# Mutating a minibinder against a LuxR-type helix-turn-helix domain

A phenylalanine is the most distinctive residue of this site, a large aromatic ring among many charged and polar side chains. It belongs to the target, an HTH luxR-type domain-containing protein from Actinomycetota.

Target sequence: MLERGVPHPTSSQRQQEIRKAFDALTPRQREICALISEGLINEEIANQLTVEPASVKRAVTRILATLGLRNRTQIAIGWFKAGM

Starting binder, a helical design of 93 residues: SYVERARDLFRDVQKNLREAEEDGEDPESRLDLVDDLEQWLMNRIKQLAEREEDEEAAEILRELRRAFRKFFRRQRKKVERELEEEEEEEASQ

This is the structural model for those sequences.
Amino acid sequence: MLERGVPHPTSSQRQQEIRKAFDALTPRQREICALISEGLINEEIANQLTVEPASVKRAVTRILATLGLRNRTQIAIGWFKAGM
Amino acid sequence: SYVERARDLFRDVQKNLREAEEDGEDPESRLDLVDDLEQWLMNRIKQLAEREEDEEAAEILRELRRAFRKFFRRQRKKVERELEEEEEEEASQ
């Protein structure tokens, strides 16, 4: 039986859980997350990675699905908070 | 432009805060979200202003950063009041 007022995960525990989620991504997907966290738009990411913007858009969709996140801003804050 | 990008990022921040409230997330979780969004956005806009070559645009970015910081202060106070109200109701049981 869970006790009333079960403690919220600590900051360190949350950061480790976030890092673990990002570790499930491929190296390429993590590169894209880092660039999203820097505030780059898909065209800029595509140019930096030498791919088409449509390829970046599809990759972001897959990243969101894998991480269970609603939108790219949540990718950005998750990456930033994880200290990666 | 970097100014336009800063405004777009802020719009996304506002959307995230609105959706968390509409989805009924508890005040403690929403306070964490406010803090996370603020830390990330303030750092990003600072970097955009530092990289901006047009000094007039860089000054606009610094003004936006100040205005957005005030927005986050207001949001934090709003959520903190909701959290305090919940704690008071629980204590009065």
């Amino acid at each position: 039986m869970l006790e009333r007022g079960v403690p919220h995960p600590t900051s360190s525990q949350r950061q480790q859980e976030i890092r673990k989620a990002f570790d499930a991504l491929t190296p390429r997907q993590r590169e894209i997350c880092a660039l999203i966290s820097e505030g780059l738009i898909n065209e800029e990411i595509a140019n930096q990675l030498t791919v088409e913007p449509a390829s970046v858009k599809r990759a972001v969709t897959r990243i969101l699905a894998t991480l269970g996140l609603r939108n790219r801003t949540q990718i950005a804050i998750g990456w930033f908070k994880a200290g990666m | 432009s970097y100014v336009e990008r800063a405004r777009d990022l802020f719009r996304d921040v506002q959307k995230n805060l609105r959706e968390a409230e509409e989805d009924g997330e508890d005040p403690e979780s929403r306070l964490d979200l406010v803090d996370d969004l603020e830390q990330w956005l303030m750092n990003r806009i600072k970097q955009l202003a530092e990289r901006e070559e047009d000094e007039e645009a860089a000054e606009i970015l610094r003004e936006l950063r100040r205005a957005f910081r005030k927005f986050f202060r207001r949001q934090r106070k709003k959520v903190e009041r909701e959290l305090e109200e919940e704690e008071e109701e629980e204590a009065s049981q």

All structures and effects on binding here came from prediction, so they are plausible estimates and not measurements.

In the starting model, the binder's second helix laid W40 against target T73, A76, I77 and that phenylalanine, F80. Its first helix made polar contacts with target E44, R70, N71 and Q74. Every mutation below was in the binder, and each mutant was compared with the working design, the best one up to that point.

## 1. R5A

With R5A, predicted binding suffered badly. Binder R5, in the first helix, had formed a salt bridge with target E44. Alanine has neither the charge nor the reach for that, and the mutant could not be placed reliably on the target. The salt bridge may have helped fix the binder's orientation.

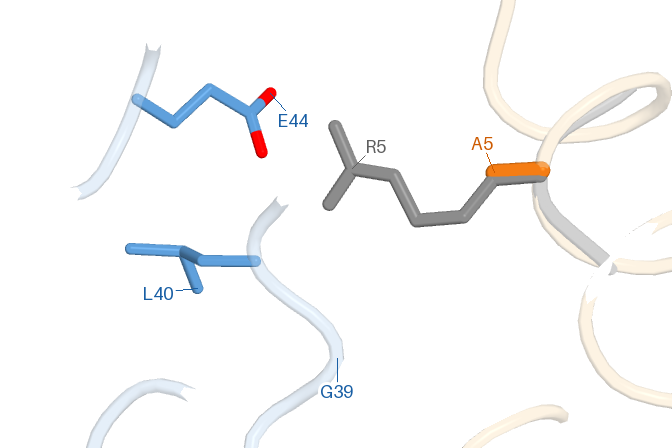
R5A overlaid on the earlier pose near target G39, L40 and E44, with the old side chain gray, the new one orange and target residues blue. Throughout, dashed lines are the polar contacts of just the one model drawn; the text goes by what most predictions agree on, which may be fewer bonds.

## 2. R44N

For R44N, the model indicated improved binding. In the second helix, the arginine had rested against target E38 and hydrogen-bonded to its backbone. Asparagine bonded to the backbone of target S37 instead. A short amide can donate a hydrogen bond with less flexibility to give up, which may explain the gain. This mutant became the working design.

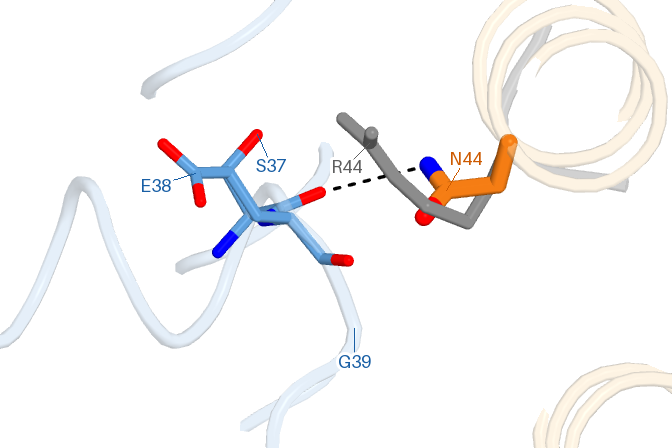
R44N beside target S37, E38 and G39.

## 3. D12R

Following D12R, the complex showed severely impaired predicted binding. The first-helix aspartate had only grazed target T73, and with arginine there, no dependable binding arrangement emerged. So light a contact explains little, though added bulk and reversed charge near target R72 could have been unfavorable.

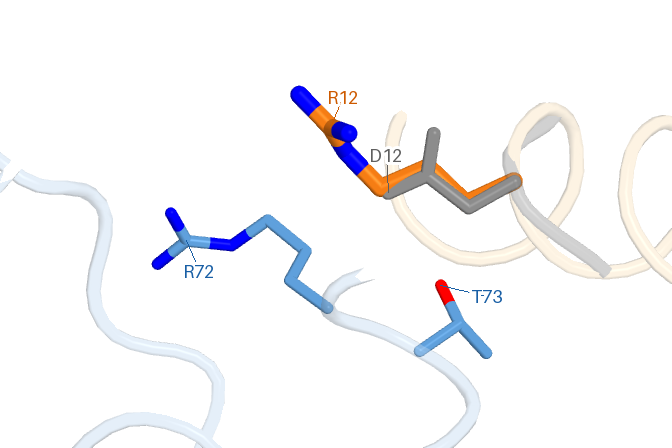
D12R overlaid on the earlier pose near target R72 and T73.

## 4. R5F

With R5F, binding was expected to fall sharply. The salt bridge to target E44 was again removed, and the binder's placement again became uncertain. Since a large ring served no better than alanine, the position probably needed arginine's charge and hydrogen bonding more than its bulk.

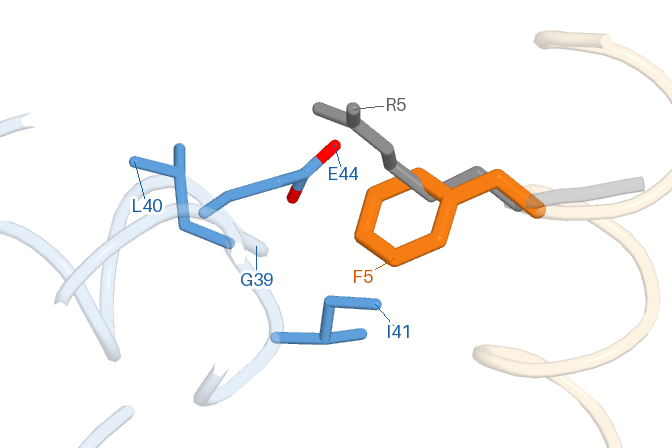
R5F overlaid on the earlier pose near target G39, L40, I41 and E44.

## 5. D12R+A20F+E28K+Q39E

The prediction for D12R+A20F+E28K+Q39E was much weaker binding. The binder sat differently, with R12 leaving target T73 to lie against G39 and pair with E44. Binder E39 traded a faint contact with target F80 for packing against I77 and a salt bridge to K81. Binder positions 20 and 28 lost their light touches on target R70 and H8, respectively.

New salt bridges thus did not guarantee a better design. D12R had been damaging alone, but the other mutations' shares could not be separated.

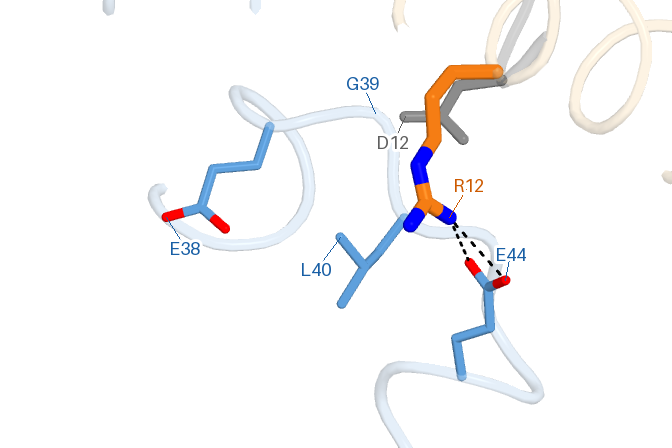
D12R near target E38, G39, L40 and E44, with the old binder overlaid on the new pose.

## 6. E28Q

Following E28Q, modelled binding was essentially unchanged. The glutamate, early in the second helix, was by now only brushing target H8, and glutamine made no lasting contact. The charge seemed dispensable at this stage, but the working design kept E28.

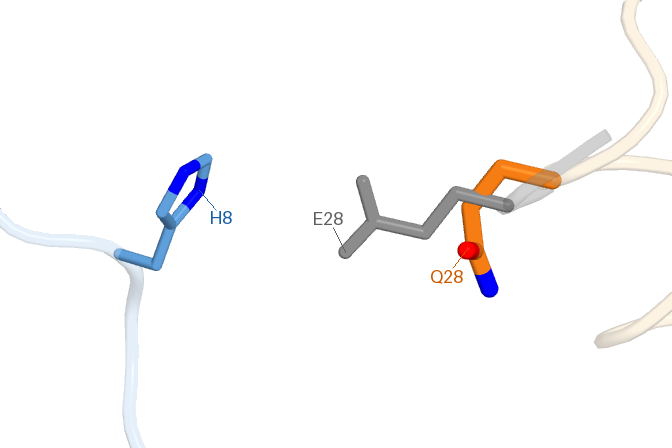
E28Q near target H8.

## 7. L37A

With L37A, predicted binding improved. The second-helix leucine had pressed against target I77, which alanine scarcely reached. Binder D36 also lost its packing with I77, and W40 its packing with target T73, while binder E28 gained a hydrogen bond to target H8. The smaller side chain may have let the helix settle more comfortably, even at the cost of some contacts. L37A was carried forward.

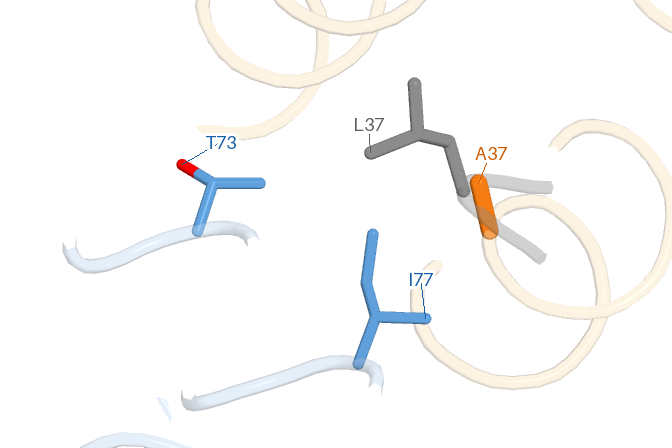
L37A beside target T73 and I77.

## 8. D32Q

For D32Q, the model indicated impaired binding. This second-helix aspartate had hydrogen-bonded to target H8 and lain against R14, forming a salt bridge with it. The longer, neutral glutamine kept none of this, and a new hydrogen bond from binder Q39 to target K81 did not compensate. The basic patch apparently favored a carboxylate.

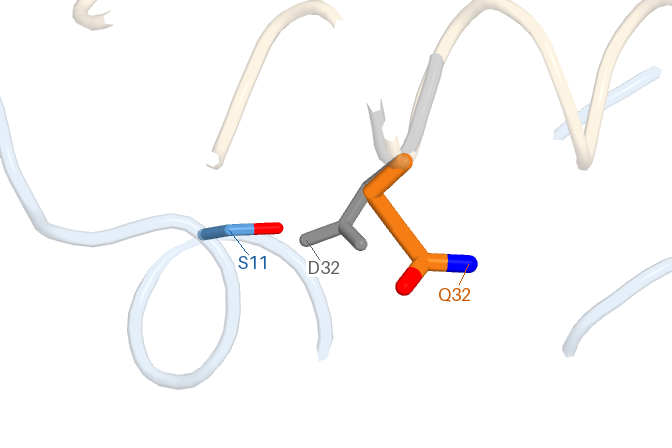
D32Q near target S11, with the old binder overlaid on the new pose.

## 9. D26I

Following D26I, computed binding was far weaker. The aspartate, in the loop between the first two helices, had been in marginal contact with target H8. Isoleucine lost that contact, and binder E28's hydrogen bond to H8 went too. Aspartate often stabilizes turns and helix starts, so the branched replacement may have disturbed the loop.

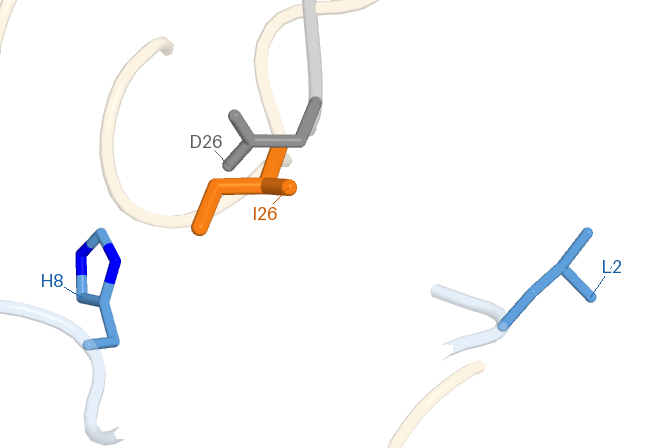
D26I near target L2 and H8.

## 10. L33M

With L33M, predicted binding dropped steeply. The second-helix leucine had just reached target I77, whereas methionine held no consistent contact. That small difference does not account for so large a loss, although leucine's shape may have mattered to the binder's own packing.

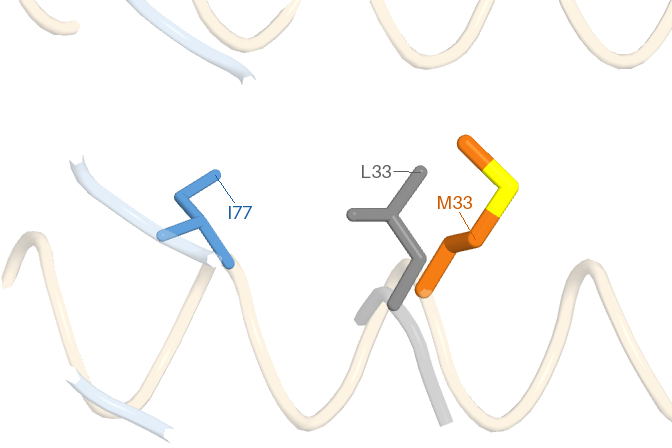
L33M near target I77.

## 11. N44E

The model's verdict on N44E was greatly impaired binding. Asparagine's hydrogen bond to the backbone of target S37 gave way to glancing contacts with S37, E38 and G39. Binder E19 gained a hydrogen bond to target N71, but binder E28 lost its bond to H8. Unlike asparagine or arginine, charged glutamate cannot donate to a backbone carbonyl, and target E38 may also have repelled it.

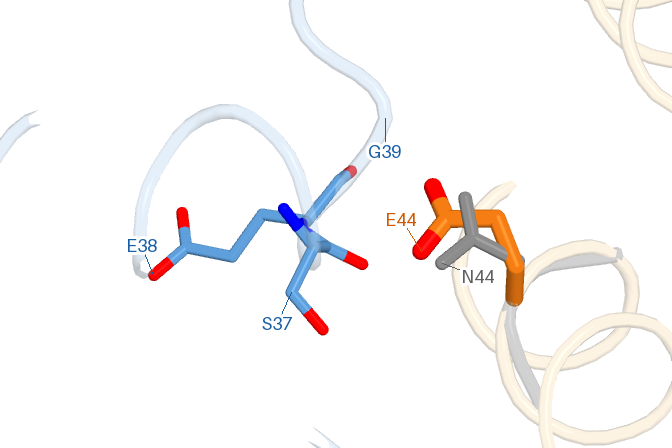
N44E beside target S37, E38 and G39.

## 12. A37K

Following A37K, expected binding deteriorated sharply. Alanine had sat at the edge of target I77, and lysine left the complex without a trustworthy arrangement. Leucine had been tolerated here, so burying a charge beside the target's hydrophobic surface was probably a greater problem than size alone.

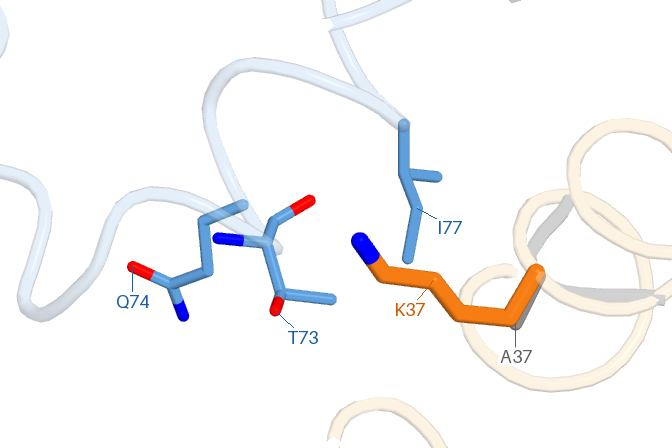
A37K overlaid on the earlier pose near target T73, Q74 and I77.

## 13. E90D

With E90D, predicted binding was about the same. Near the end of the third helix, glutamate had skimmed target L2, and the shorter aspartate did not stay in contact. That touch seemed to contribute little, and the mutation was not kept.

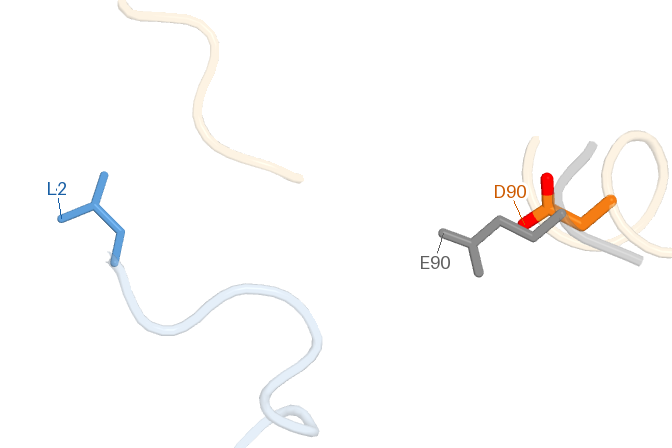
E90D near target L2.

## 14. E86I

For E86I, the model indicated no real change in binding. Neither side chain at this third-helix position engaged the target consistently, so the added hydrophobic surface had no partner. The working design retained E86.

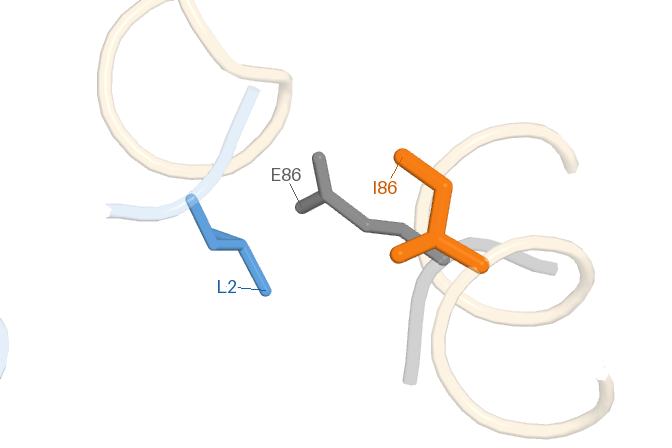
E86I with target L2.

## 15. D23Y+D32Q+A37L+E90P

Following D23Y+D32Q+A37L+E90P, the complex showed weaker predicted binding. Binder Y23 reduced a salt bridge with target R70 to a light touch, Q32 lost target H8 and R14, and P90 lost the faint contact with L2. Restoring binder L37 brought back its own and D36's packing with target I77, and W40's with T73, while binder E28 no longer lay against H8.

Both glutamine at 32 and leucine at 37 had been the poorer choice in single comparisons, so the result was consistent with those without isolating a cause.

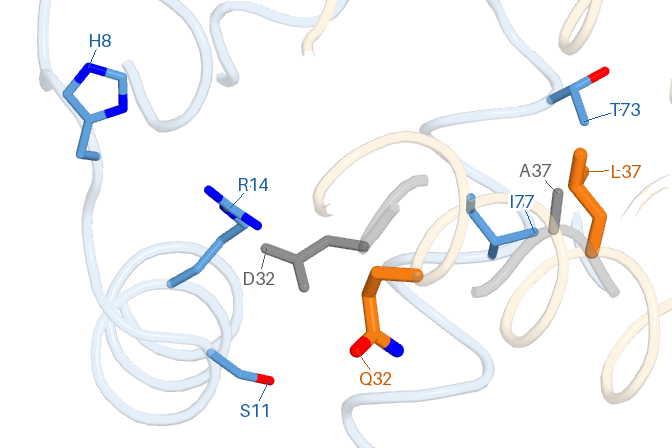
D32Q and A37L with target H8, S11, R14, T73 and I77.

## 16. V34A

With V34A, modelled binding improved. Neither valine nor alanine at this second-helix position kept contact with the target, but binder A37 now nestled against target I77. The effect was presumably indirect: alanine favors helices more than valine does, and its smaller size may have adjusted the binder's internal packing. This mutant became the working design.

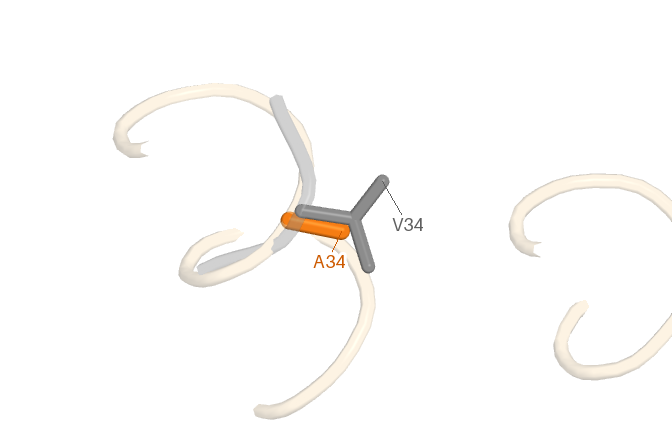
V34A, with no target residue close enough to be drawn.

## 17. E28N+Q39H+L48N+F71W

The prediction for E28N+Q39H+L48N+F71W was improved binding. Binder N28 lay against target H8 as glutamate had, and H39 grazed target F80 as glutamine had. Binder positions 48 and 71, in the second and third helices, stayed off the target.

The contacts changed elsewhere. Binder E25 gained a salt bridge with target R70, and binder N44 moved its hydrogen bond from the backbone of target S37 to that of E38. No single mutation could be credited, and all four were carried forward.

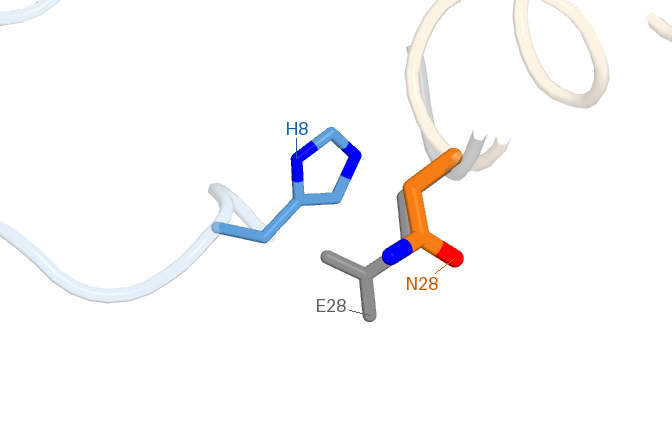
E28N beside target H8.

## 18. V13A

Following V13A, computed binding was much worse. The first-helix valine had only lightly met target T73, yet the alanine mutant had no well-defined position on the target. The lost contact hardly explains this, but valine may have supported the binder's fold behind the interface.

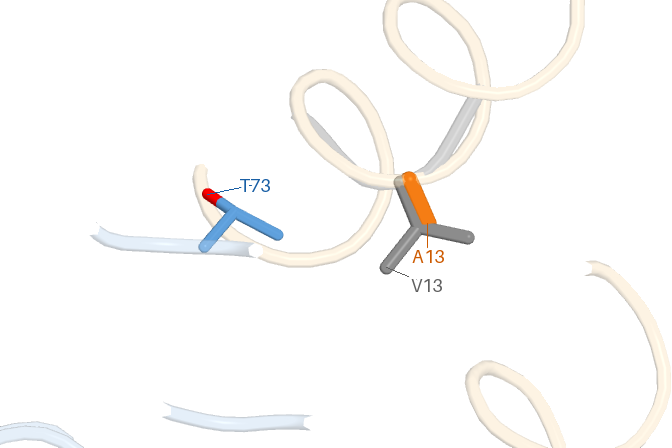
V13A overlaid on the earlier pose near target T73.

## 19. N44G

With N44G, predicted binding suffered heavily. Glycine lost the hydrogen bond to the backbone of target E38, and binder D32 lost its bond to target H8. As with glutamate, the missing side-chain donor was a likely cause, and glycine may also have loosened the helix.

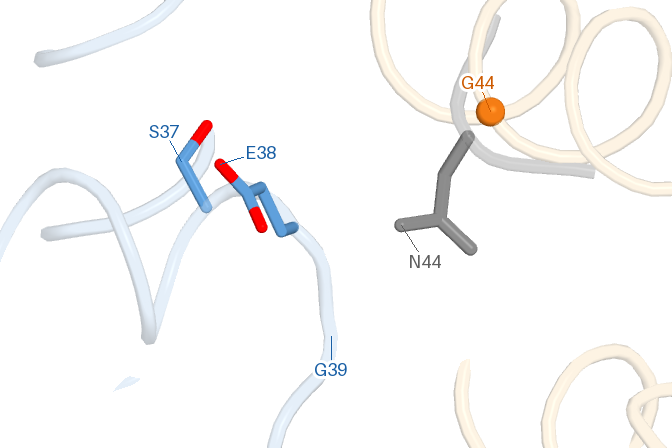
N44G beside target S37, E38 and G39.

## What this target wants from a binder

The best design was mutant 17, which carried E28N+V34A+L37A+Q39H+R44N+L48N+F71W relative to the start. Its predicted binding was far better than the starting design's, and its interface was modelled with confidence.

Final sequence: SYVERARDLFRDVQKNLREAEEDGEDPNSRLDLADDAEHWLMNNIKQNAEREEDEEAAEILRELRRAFRKWFRRQRKKVERELEEEEEEEASQ

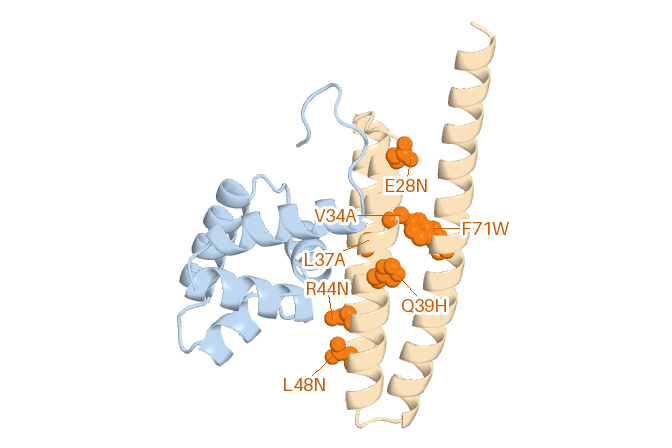
The final complex, with the target pale blue, the binder pale orange and side chains that differ from the start as orange spheres.

The predictions favored a hydrophobic center with well-matched polar contacts around it. Binder W40 covered target A76, I77 and F80 and hydrogen-bonded to the backbone of S37, with binder N43 also against F80. Binder N16 bonded to target N71 and Q74, Y2 to the backbone of target E38, and D36 paired with target R14 and K81. These binder residues were never mutated, so their importance rests on contacts alone.

Among the tested binder positions, the predictions favored arginine at 5 for target E44, aspartate at 32 for target H8 and R14, and a hydrogen-bond donor at 44, preferably asparagine, for the target backbone at S37 and E38. Alanine did best at 37, facing target I77, and at 34, away from the target.

They argued against lysine at binder position 37, arginine at 12, glutamate or glycine at 44, and neutral replacements at 5 or 32. They also favored keeping binder V13, D26 and L33, where substitutions were costly despite slight target contact. The end of the binder's third helix tolerated the single changes tried, but gained nothing from them.